User: How can an antibody grip a helical surface where acidic side chains, costly to bury without a partner, lie beside oily ones? The target is a SiaC family regulatory phosphoprotein domain-containing protein from Imperialibacter.

Target sequence: MEKVYIQATDYTPFVYFDPSTGLIELKGNSNPANSNSFYQKFIVELDEYVTHESGGLTANLSFHYFNTSSSKCIFNMLKKLHKMQEAGRCVTINWYYLEEDEEMREVGEDFSDILHMNFNFITIAA

Starting antibody Fv: VH: QVQLVQSGAEVKKPGSSVKVSCKASGGTDRSSVTSWVRQAPGQGLEWMGGIYPMFGVANYAQKFQGRVTITADESTSTAYMELSSLRSEDTAVYYCARRGSVRSDKWALAVWGQGTMVTVSS VL: QSVLTQPPSVSGAPGQRVTISCTGGNSNFELIKPVHWYQQLPGAAPKLLIYGTNLRPSGVPDRFSGSQSGTSASLAITGLQADDEADYYCQSYLKSTQQLFFGGGTQLTVL

Modelled complex:
């Protein structure tokens, strides 16, 4: 398993995955031309971690925007974390949103409800 | 202002199916959950299910599980409800409704379609 | 059978106050919150009247109010008017099953 580090651009988020500490960080805007291709390396390394390790995972999710194709990739990632949780592994989801961004908070709550996962909802001051 | 416009009335035979459409216009909130609610003549409101169009995930009332299919077409801002194996007791007005986007009350149905009468008779 | 129970009918004279109750089923584990209220005029689609138990959408007069105590919610209508004659529904959401529930409805008659 390899560490994943993708620097943010105006259209794609910062992506960080450290298998040694069980840390995921996704930050910024997700509007890639091909969401599946953009997230592919991260999903492959995450799948290997979920399959071959027994440790927990913390995901810090701090999006300002993501398009529909990205939302499907994020949902698929969260389903993998739900499987870890069902297997008794410690999974922590931190959903960051700007205080005034009611829509981003609502999206996080929808993910949490659909997947039956508890999220920590954390405001970011403007 | 978002408006919900539904397809026209239908007359169906028992055992057939019906598909009702609900098109959103005048607004562009395509991530909003759309619910389906029916009302038999002289009866109360009954939630059938809803869809999270951003995720492509539908949720159904237990009573309708297996007979109802709810879908959405994001490109046309249209939701669909299909009810199969129709019986006479399925005669009702079928409404689509959207939840509000205000966080403290997101499961309030803030906007309603005009309703679609479906009559099931032999 | 409705998870939420409402009286089938209530009545009042013009200018009076009426209340309509909405009570959760026999389950002691589930507090039904928040409760939303709808007005349905004859031949019309329902209209959101009260949301979040006690909040009014823009355009709904303050003589309509909502409250909750324990497992029961109430809609109050003061200064009753002839055009308040309608059916009223409560509605809630049960997170554990992800289900929306309506009350059975209350027919308000203005005498």
């Amino acid at each position: 398993m390899e560490k994943v580090y993708i620097q943010a651009t105006d259209y794609t988020p910062f992506v960080y995955f450290d298998p040694s500490t069980g840390l995921i960080e996704l930050k910024g805007n997700s509007n890639p031309a091909n969401s599946n291709s953009f997230y592919q390396k991260f999903i492959v390394e995450l799948d290997e971690y979920v399959t071959h390790e027994s440790g927990g995972l913390t995901a810090n999710l701090s999006f300002h925007y993501f398009n529909t194709s990205s939302s499907k990739c994020i949902f698929n990632m969260l389903k993998k974390l739900h499987k870890m949780q069902e297997a008794g592994r410690c999974v922590t989801i931190n959903w960051y949103y700007l205080e005034e961004d009611e829509e981003m908070r609502e999206v996080g709550e929808d993910f949490s409800d659909i997947l039956h996962m508890n999220f920590n909802f954390i405001t970011i001051a403007a | 202002q978002v408006q919900l416009v539904q397809s026209g009335a239908e007359v169906k035979k028992p055992g057939s199916s019906v598909k009702v459409s609900c098109k959103a216009s005048g607004g562009t909130d395509r991530s909003s959950v759309t619910s389906w609610v029916r009302q038999a003549p002289g009866q109360g409101l009954e939630w059938m299910g809803g869809i999270y169009p951003m995720f492509g995930v539908a949720n159904y009332a237990q009573k309708f599980q297996g007979r109802v299919t709810i879908t959405a077409d994001e490109s046309t801002s249209t939701a669909y409800m299909e009810l199969s194996s129709l019986r006479s007791e399925d005669t009702a007005v079928y409404y689509c409704a959207r939840r509000g986007s205000v966080r403290s009350d997101k499961w309030a149905l803030a906007v309603w379609g005009q309703g679609t009468m479906v009559t099931v008779s032999s | 059978q409705s998870v939420l129970t409402q009286p089938p009918s209530v009545s009042g004279a013009p200018g009076q106050r009426v209340t309509i109750s909405c009570t959760g089923g026999n389950s002691n584990f589930e507090l039904i919150k928040p409760v939303h209220w709808y007005q349905q005029l004859p031949g019309a689609a329902p209209k959101l009247l009260i949301y979040g138990t006690n909040l009014r959408p823009s355009g709904v007069p303050d003589r309509f109010s909502g409250s909750q105590s324990g497992t029961s919610a109430s809609l109050a209508i003061t200064g009753l008017q002839a055009d308040d004659e309608a059916d009223y529904y409560c509605q809630s959401y049960l997170k554990s099953t992800q289900q929306l529930f309506f009350g059975g409805g209350t027919q308000l008659t203005v005498l």

Advisor: The binder has to suit both chemistries at once. Every structure and outcome here is computed, not measured. HC and LC mark the binder's heavy and light chains, each numbered sequentially; unprefixed residues are the target's. The baseline is the best design so far.

User: What do HC R99Y and LC K95Y do to the strength of the complex?

Advisor: They are predicted to weaken it greatly. In the baseline, HC R99 forms a salt bridge with D110, and LC K95 with D113. The candidate cannot be placed reliably, perhaps because neutral tyrosines cannot balance those acids.

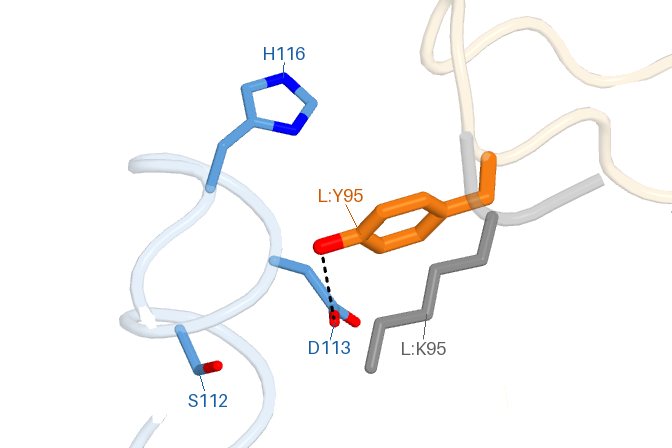
LC K95Y near S112, D113 and H116, with the old side chain gray, the new one orange and target residues blue. The close-ups each come from a single predicted structure, whose polar contacts are dashed; some don't hold up in repeat predictions, and the text doesn't count them.

User: Would HC S31G and HC R103Q make the binder better?

Advisor: Probably not; it looks unchanged. HC position 31 only grazes the target either way. HC Q103 removes a positive charge near R105, but gives up contact with R105 and E109. Salt bridges from HC R99 to D110 and HC K106 to E109 also vanish, so gains and losses may cancel.

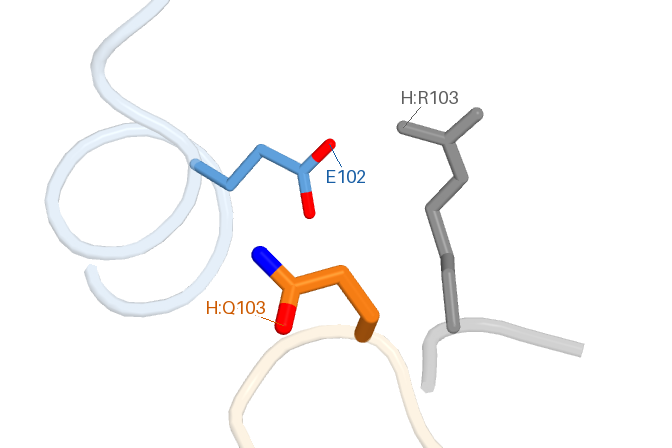
HC R103Q near E102, with the old binder laid onto the new pose.

User: Do HC F55Y and HC K106R make a better or a worse binder?

Advisor: A far better one, by prediction, and it becomes the baseline. HC Y55, in CDR-H2, keeps F111 and I114 while trading D110 for F75, a more natural neighbor for a ring. HC R106, in CDR-H3, still bridges D110 and D113, shifts a bridge from E109 to E106, and hydrogen-bonds to the E106 backbone. Arginine's broad charged group plausibly suits clustered acids, though neither swap is isolated.

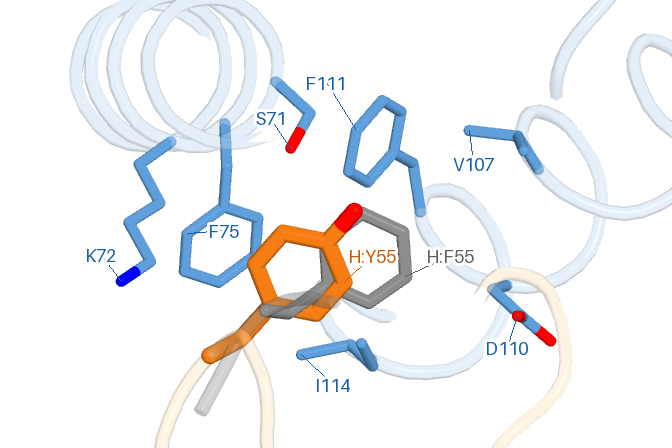
HC F55Y beside F75, D110, F111 and I114.

User: Predict the consequence of HC Y55W and LC K95G for target engagement.

Advisor: Probably much weaker engagement. No dependable arrangement emerges. Tryptophan may crowd the patch around F75, and glycine has no side chain to replace LC K95's bridge to D113.

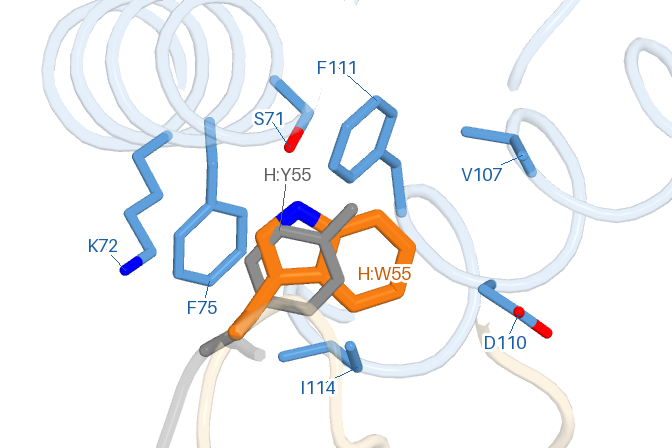
HC Y55W beside F75, F111 and I114.

User: What does HC Y55W do to binding alongside HC R106E?

Advisor: The pair weakens predicted binding sharply. HC W55 keeps the tyrosine's partners and adds K72 and D110, but HC E106 has no lasting contact. A negative charge facing E106, D110 and D113 is the likely problem, although that does not clear tryptophan.

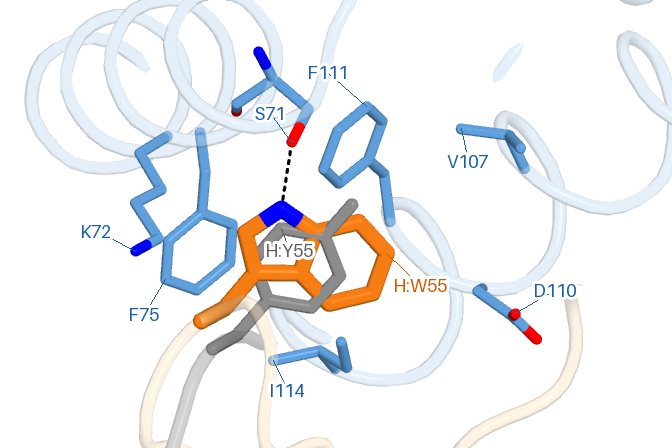
HC Y55W beside K72, F75, D110, F111 and I114.

User: What do HC Y55F, HC R99S and HC S101N do to the complex's strength?

Advisor: They are expected to weaken it greatly. HC F55 keeps F111 and I114 but leaves F75, and short, neutral HC S99 loses the D110 salt bridge. HC position 101 merely brushes E106 either way. The candidate seems to give up both ring contact and charge pairing.

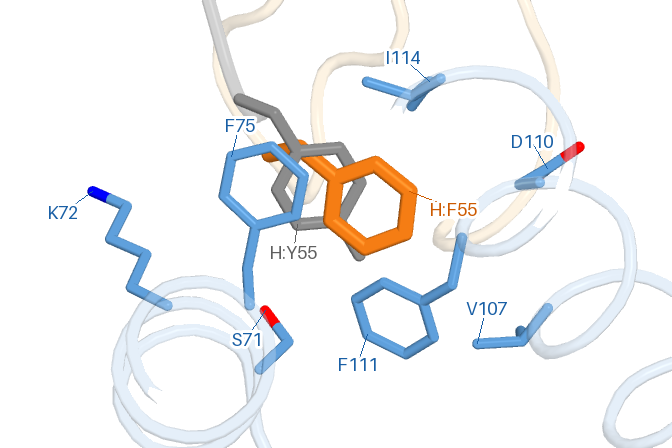
HC Y55F beside S71, F75, F111 and I114.

User: Would HC Y52T and HC Y55K improve the binder?

Advisor: Probably not; it looks far worse, with no trustworthy placement. The baseline's HC Y52 rests against D110 and I114, and HC Y55 covers the oily patch. A small threonine and a charged lysine are presumably poor substitutes for those rings.

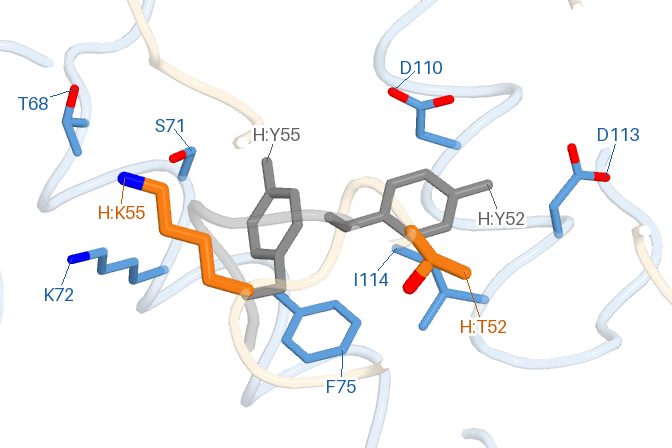
HC Y55K and HC Y52T near F75, D110 and I114, with the variant laid onto the earlier pose.

User: Is the binder better or worse with HC R103K, LC K95R and LC Q98G?

Advisor: Far worse, in the prediction. HC K103 gains a bridge to E102, while LC R95 keeps D113 and adds hydrogen bonds to S112 and H116. However, LC G98 loses glutamine's hydrogen bond to the D113 backbone and most contact with H116, and HC R106 loses its backbone bond to E106. Those losses may matter, but the contacts do not clearly explain so large a drop.

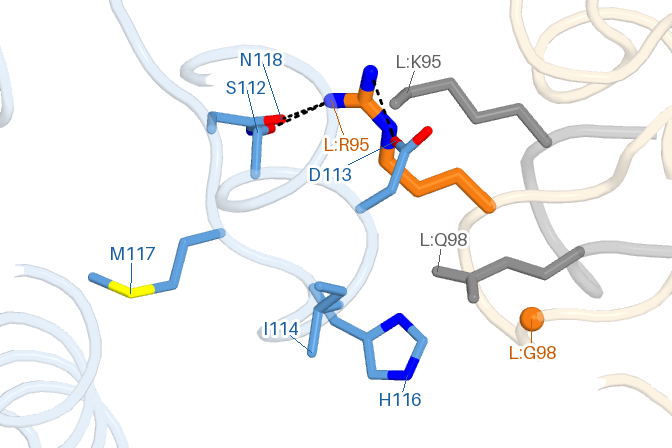
LC K95R and LC Q98G near S112, D113 and H116.

User: What follows for engagement from HC R30I, HC S31R and HC M54I?

Advisor: Probably much stronger engagement, making this the new baseline. In CDR-H1, HC I30 gives up arginine's bridge to E103 and settles against F66, T68 and V107. HC R31, where serine had no stable contact, lies along E106 and V107 and bridges D110. HC I54 keeps methionine's partners, T68 and K72. The loop appears to match both chemistries better, though the swaps share the credit.

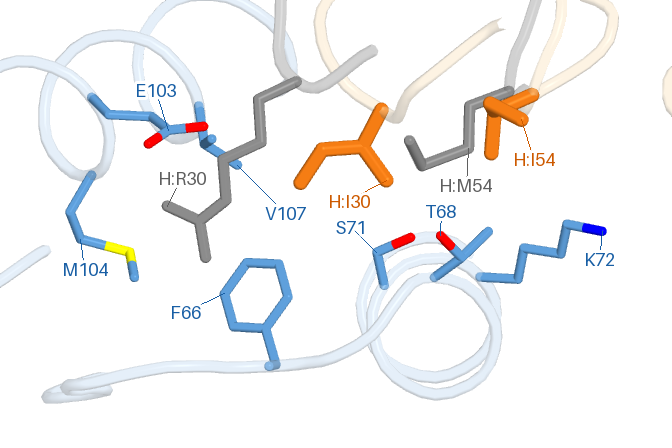
HC R30I and HC M54I near F66, T68, K72, E103 and V107.

User: What do HC V102G and HC R103K do to binding?

Advisor: Nothing notable; predicted binding holds steady. HC position 102 only skims E102 either way. HC K103 keeps the backbone hydrogen bond to E102 and leans on that residue instead of E106, suggesting some tolerance at this edge.

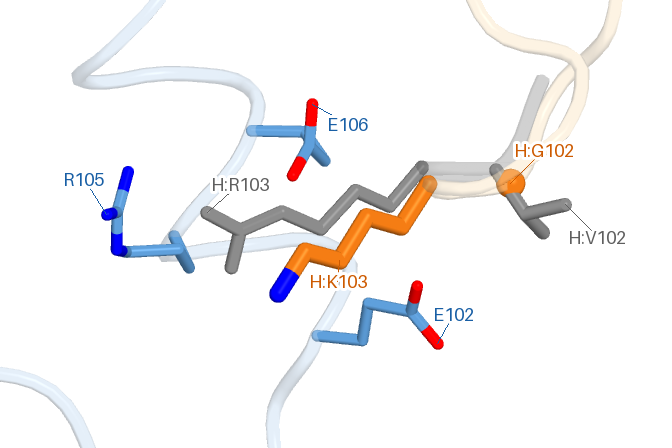
HC R103K and HC V102G near E102, R105 and E106.

User: How do HC Y55H and HC R106I affect the strength of the complex?

Advisor: They are predicted to weaken it severely, leaving the placement uncertain. Histidine is smaller and more polar than the tyrosine covering F75, F111 and I114, and isoleucine cannot reproduce HC R106's salt bridges. Either could be responsible.

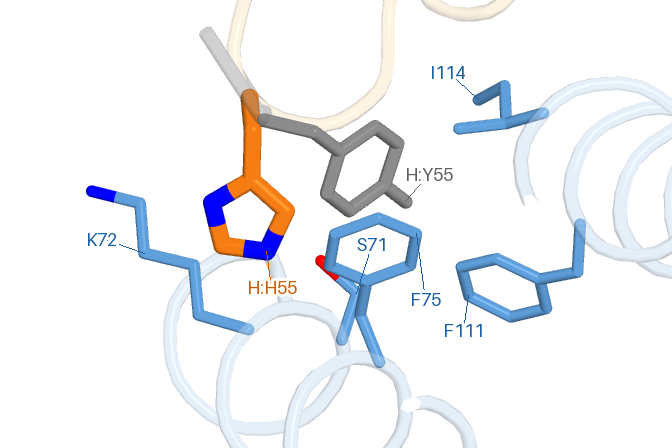
HC Y55H beside S71, F75, F111 and I114.

User: Would HC Y52R and HC Y55F make the binder better?

Advisor: Probably not; it looks far worse, and no reliable complex emerges. Phenylalanine at HC position 55 sits on the target in earlier designs, so suspicion falls more on HC R52. Although D110 is nearby, arginine may be a poor replacement for the ring against I114.

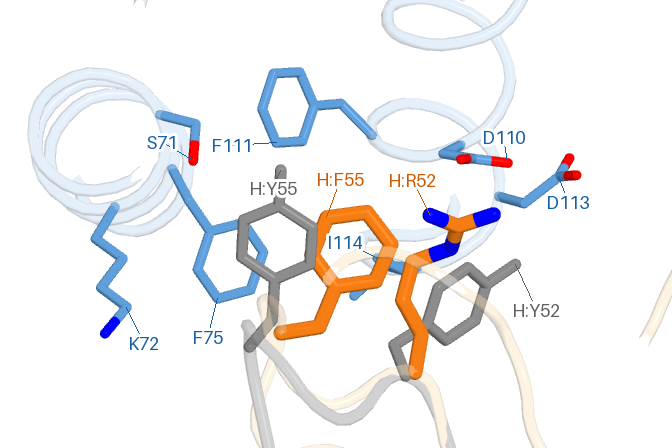
HC Y55F and HC Y52R near F75, D110 and I114, with the variant laid onto the earlier pose.

User: Do HC I54F and HC R103K give a better or a worse binder?

Advisor: A worse one, as modelled. HC F54 still meets T68 and K72, but HC I30 loses F66 and HC V57 loses F75. HC K103 loses the backbone bond to E102. Since that lysine also appears in a candidate that holds steady, the bulky ring may be displacing its neighbors.

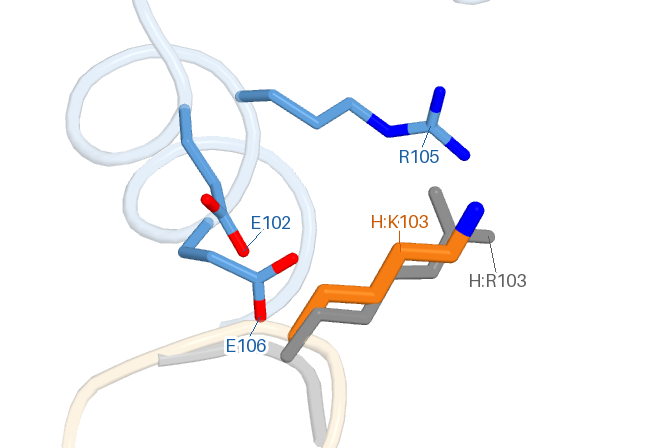
HC R103K near E102, R105 and E106.

User: Predict engagement with HC R31N, HC Y55H and HC R106H.

Advisor: Probably much weaker. HC N31 loses the D110 bridge, and HC H106 offers only a hydrogen bond to D113. HC H55 hydrogen-bonds to S71 but loses I114. Shorter, largely neutral side chains seem unable to stand in for the arginines.

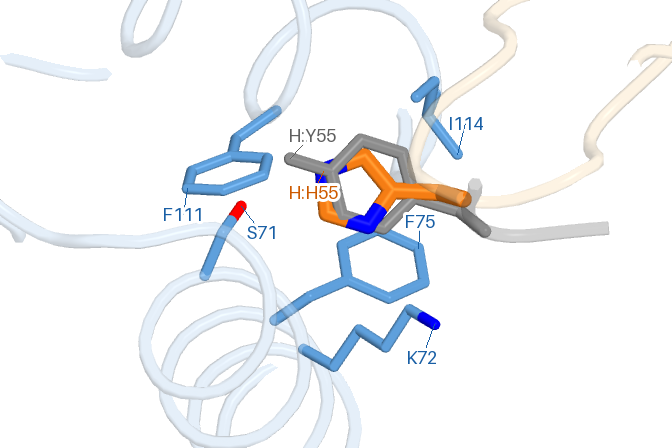
HC Y55H beside S71, F75, F111 and I114.

User: What do HC I30R, HC I54V and LC Y93N do to binding?

Advisor: They weaken predicted binding. HC R30 leaves F66 and V107, HC V54 keeps T68 and K72, and LC N93 loses a marginal contact with D113. Bridges from HC R31 to D110 and LC K95 to D113 also disappear, so the disturbance seems to spread beyond the swaps.

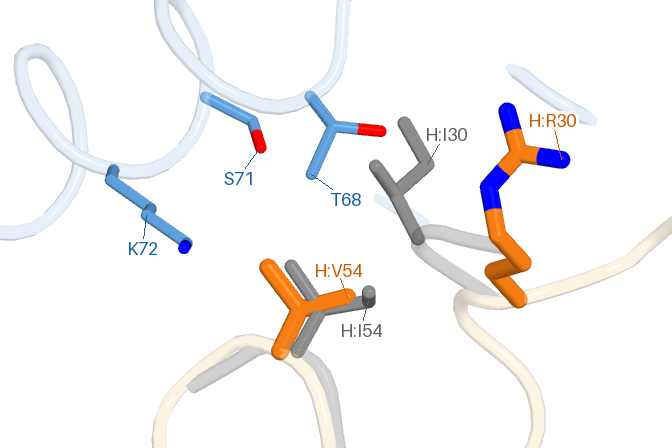
HC I30R and HC I54V near T68, S71 and K72, with the old binder laid onto the new pose.

User: Which design is best overall, and what does this target want?

Advisor: The one carrying HC R30I, HC S31R, HC M54I, HC F55Y and HC K106R. It has a confidently modelled interface and is predicted to bind far better than the start.

Its sequence: VH: QVQLVQSGAEVKKPGSSVKVSCKASGGTDIRSVTSWVRQAPGQGLEWMGGIYPIYGVANYAQKFQGRVTITADESTSTAYMELSSLRSEDTAVYYCARRGSVRSDRWALAVWGQGTMVTVSS VL: QSVLTQPPSVSGAPGQRVTISCTGGNSNFELIKPVHWYQQLPGAAPKLLIYGTNLRPSGVPDRFSGSQSGTSASLAITGLQADDEADYYCQSYLKSTQQLFFGGGTQLTVL

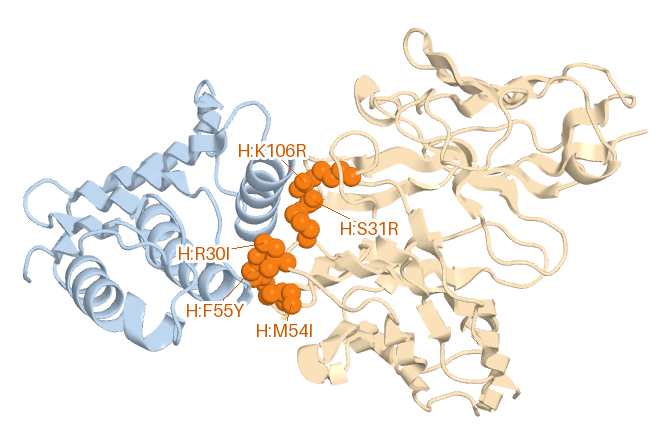
The final complex, with the target pale blue, the binder pale orange and changed side chains as orange spheres.

The predictions favor long, positive side chains facing the acids: HC R31 and HC R99 at D110, HC R106 across E106, D110 and D113, and LC K95 at D113. LC Q98 adds hydrogen bonds to D113 and H116.

Next door, they favor branched hydrophobic residues, with HC I30 against F66 and V107 and HC I54 against T68 and K72. They also favor rings, with HC Y52 on I114 and HC Y55 across F75, F111 and I114. HC positions 102 and 103 look more forgiving.

They disfavor neutral or acidic replacements for those positive anchors, replacing either tyrosine, and extra bulk at HC position 54. Because the swaps come in groups, each single-position preference remains an inference.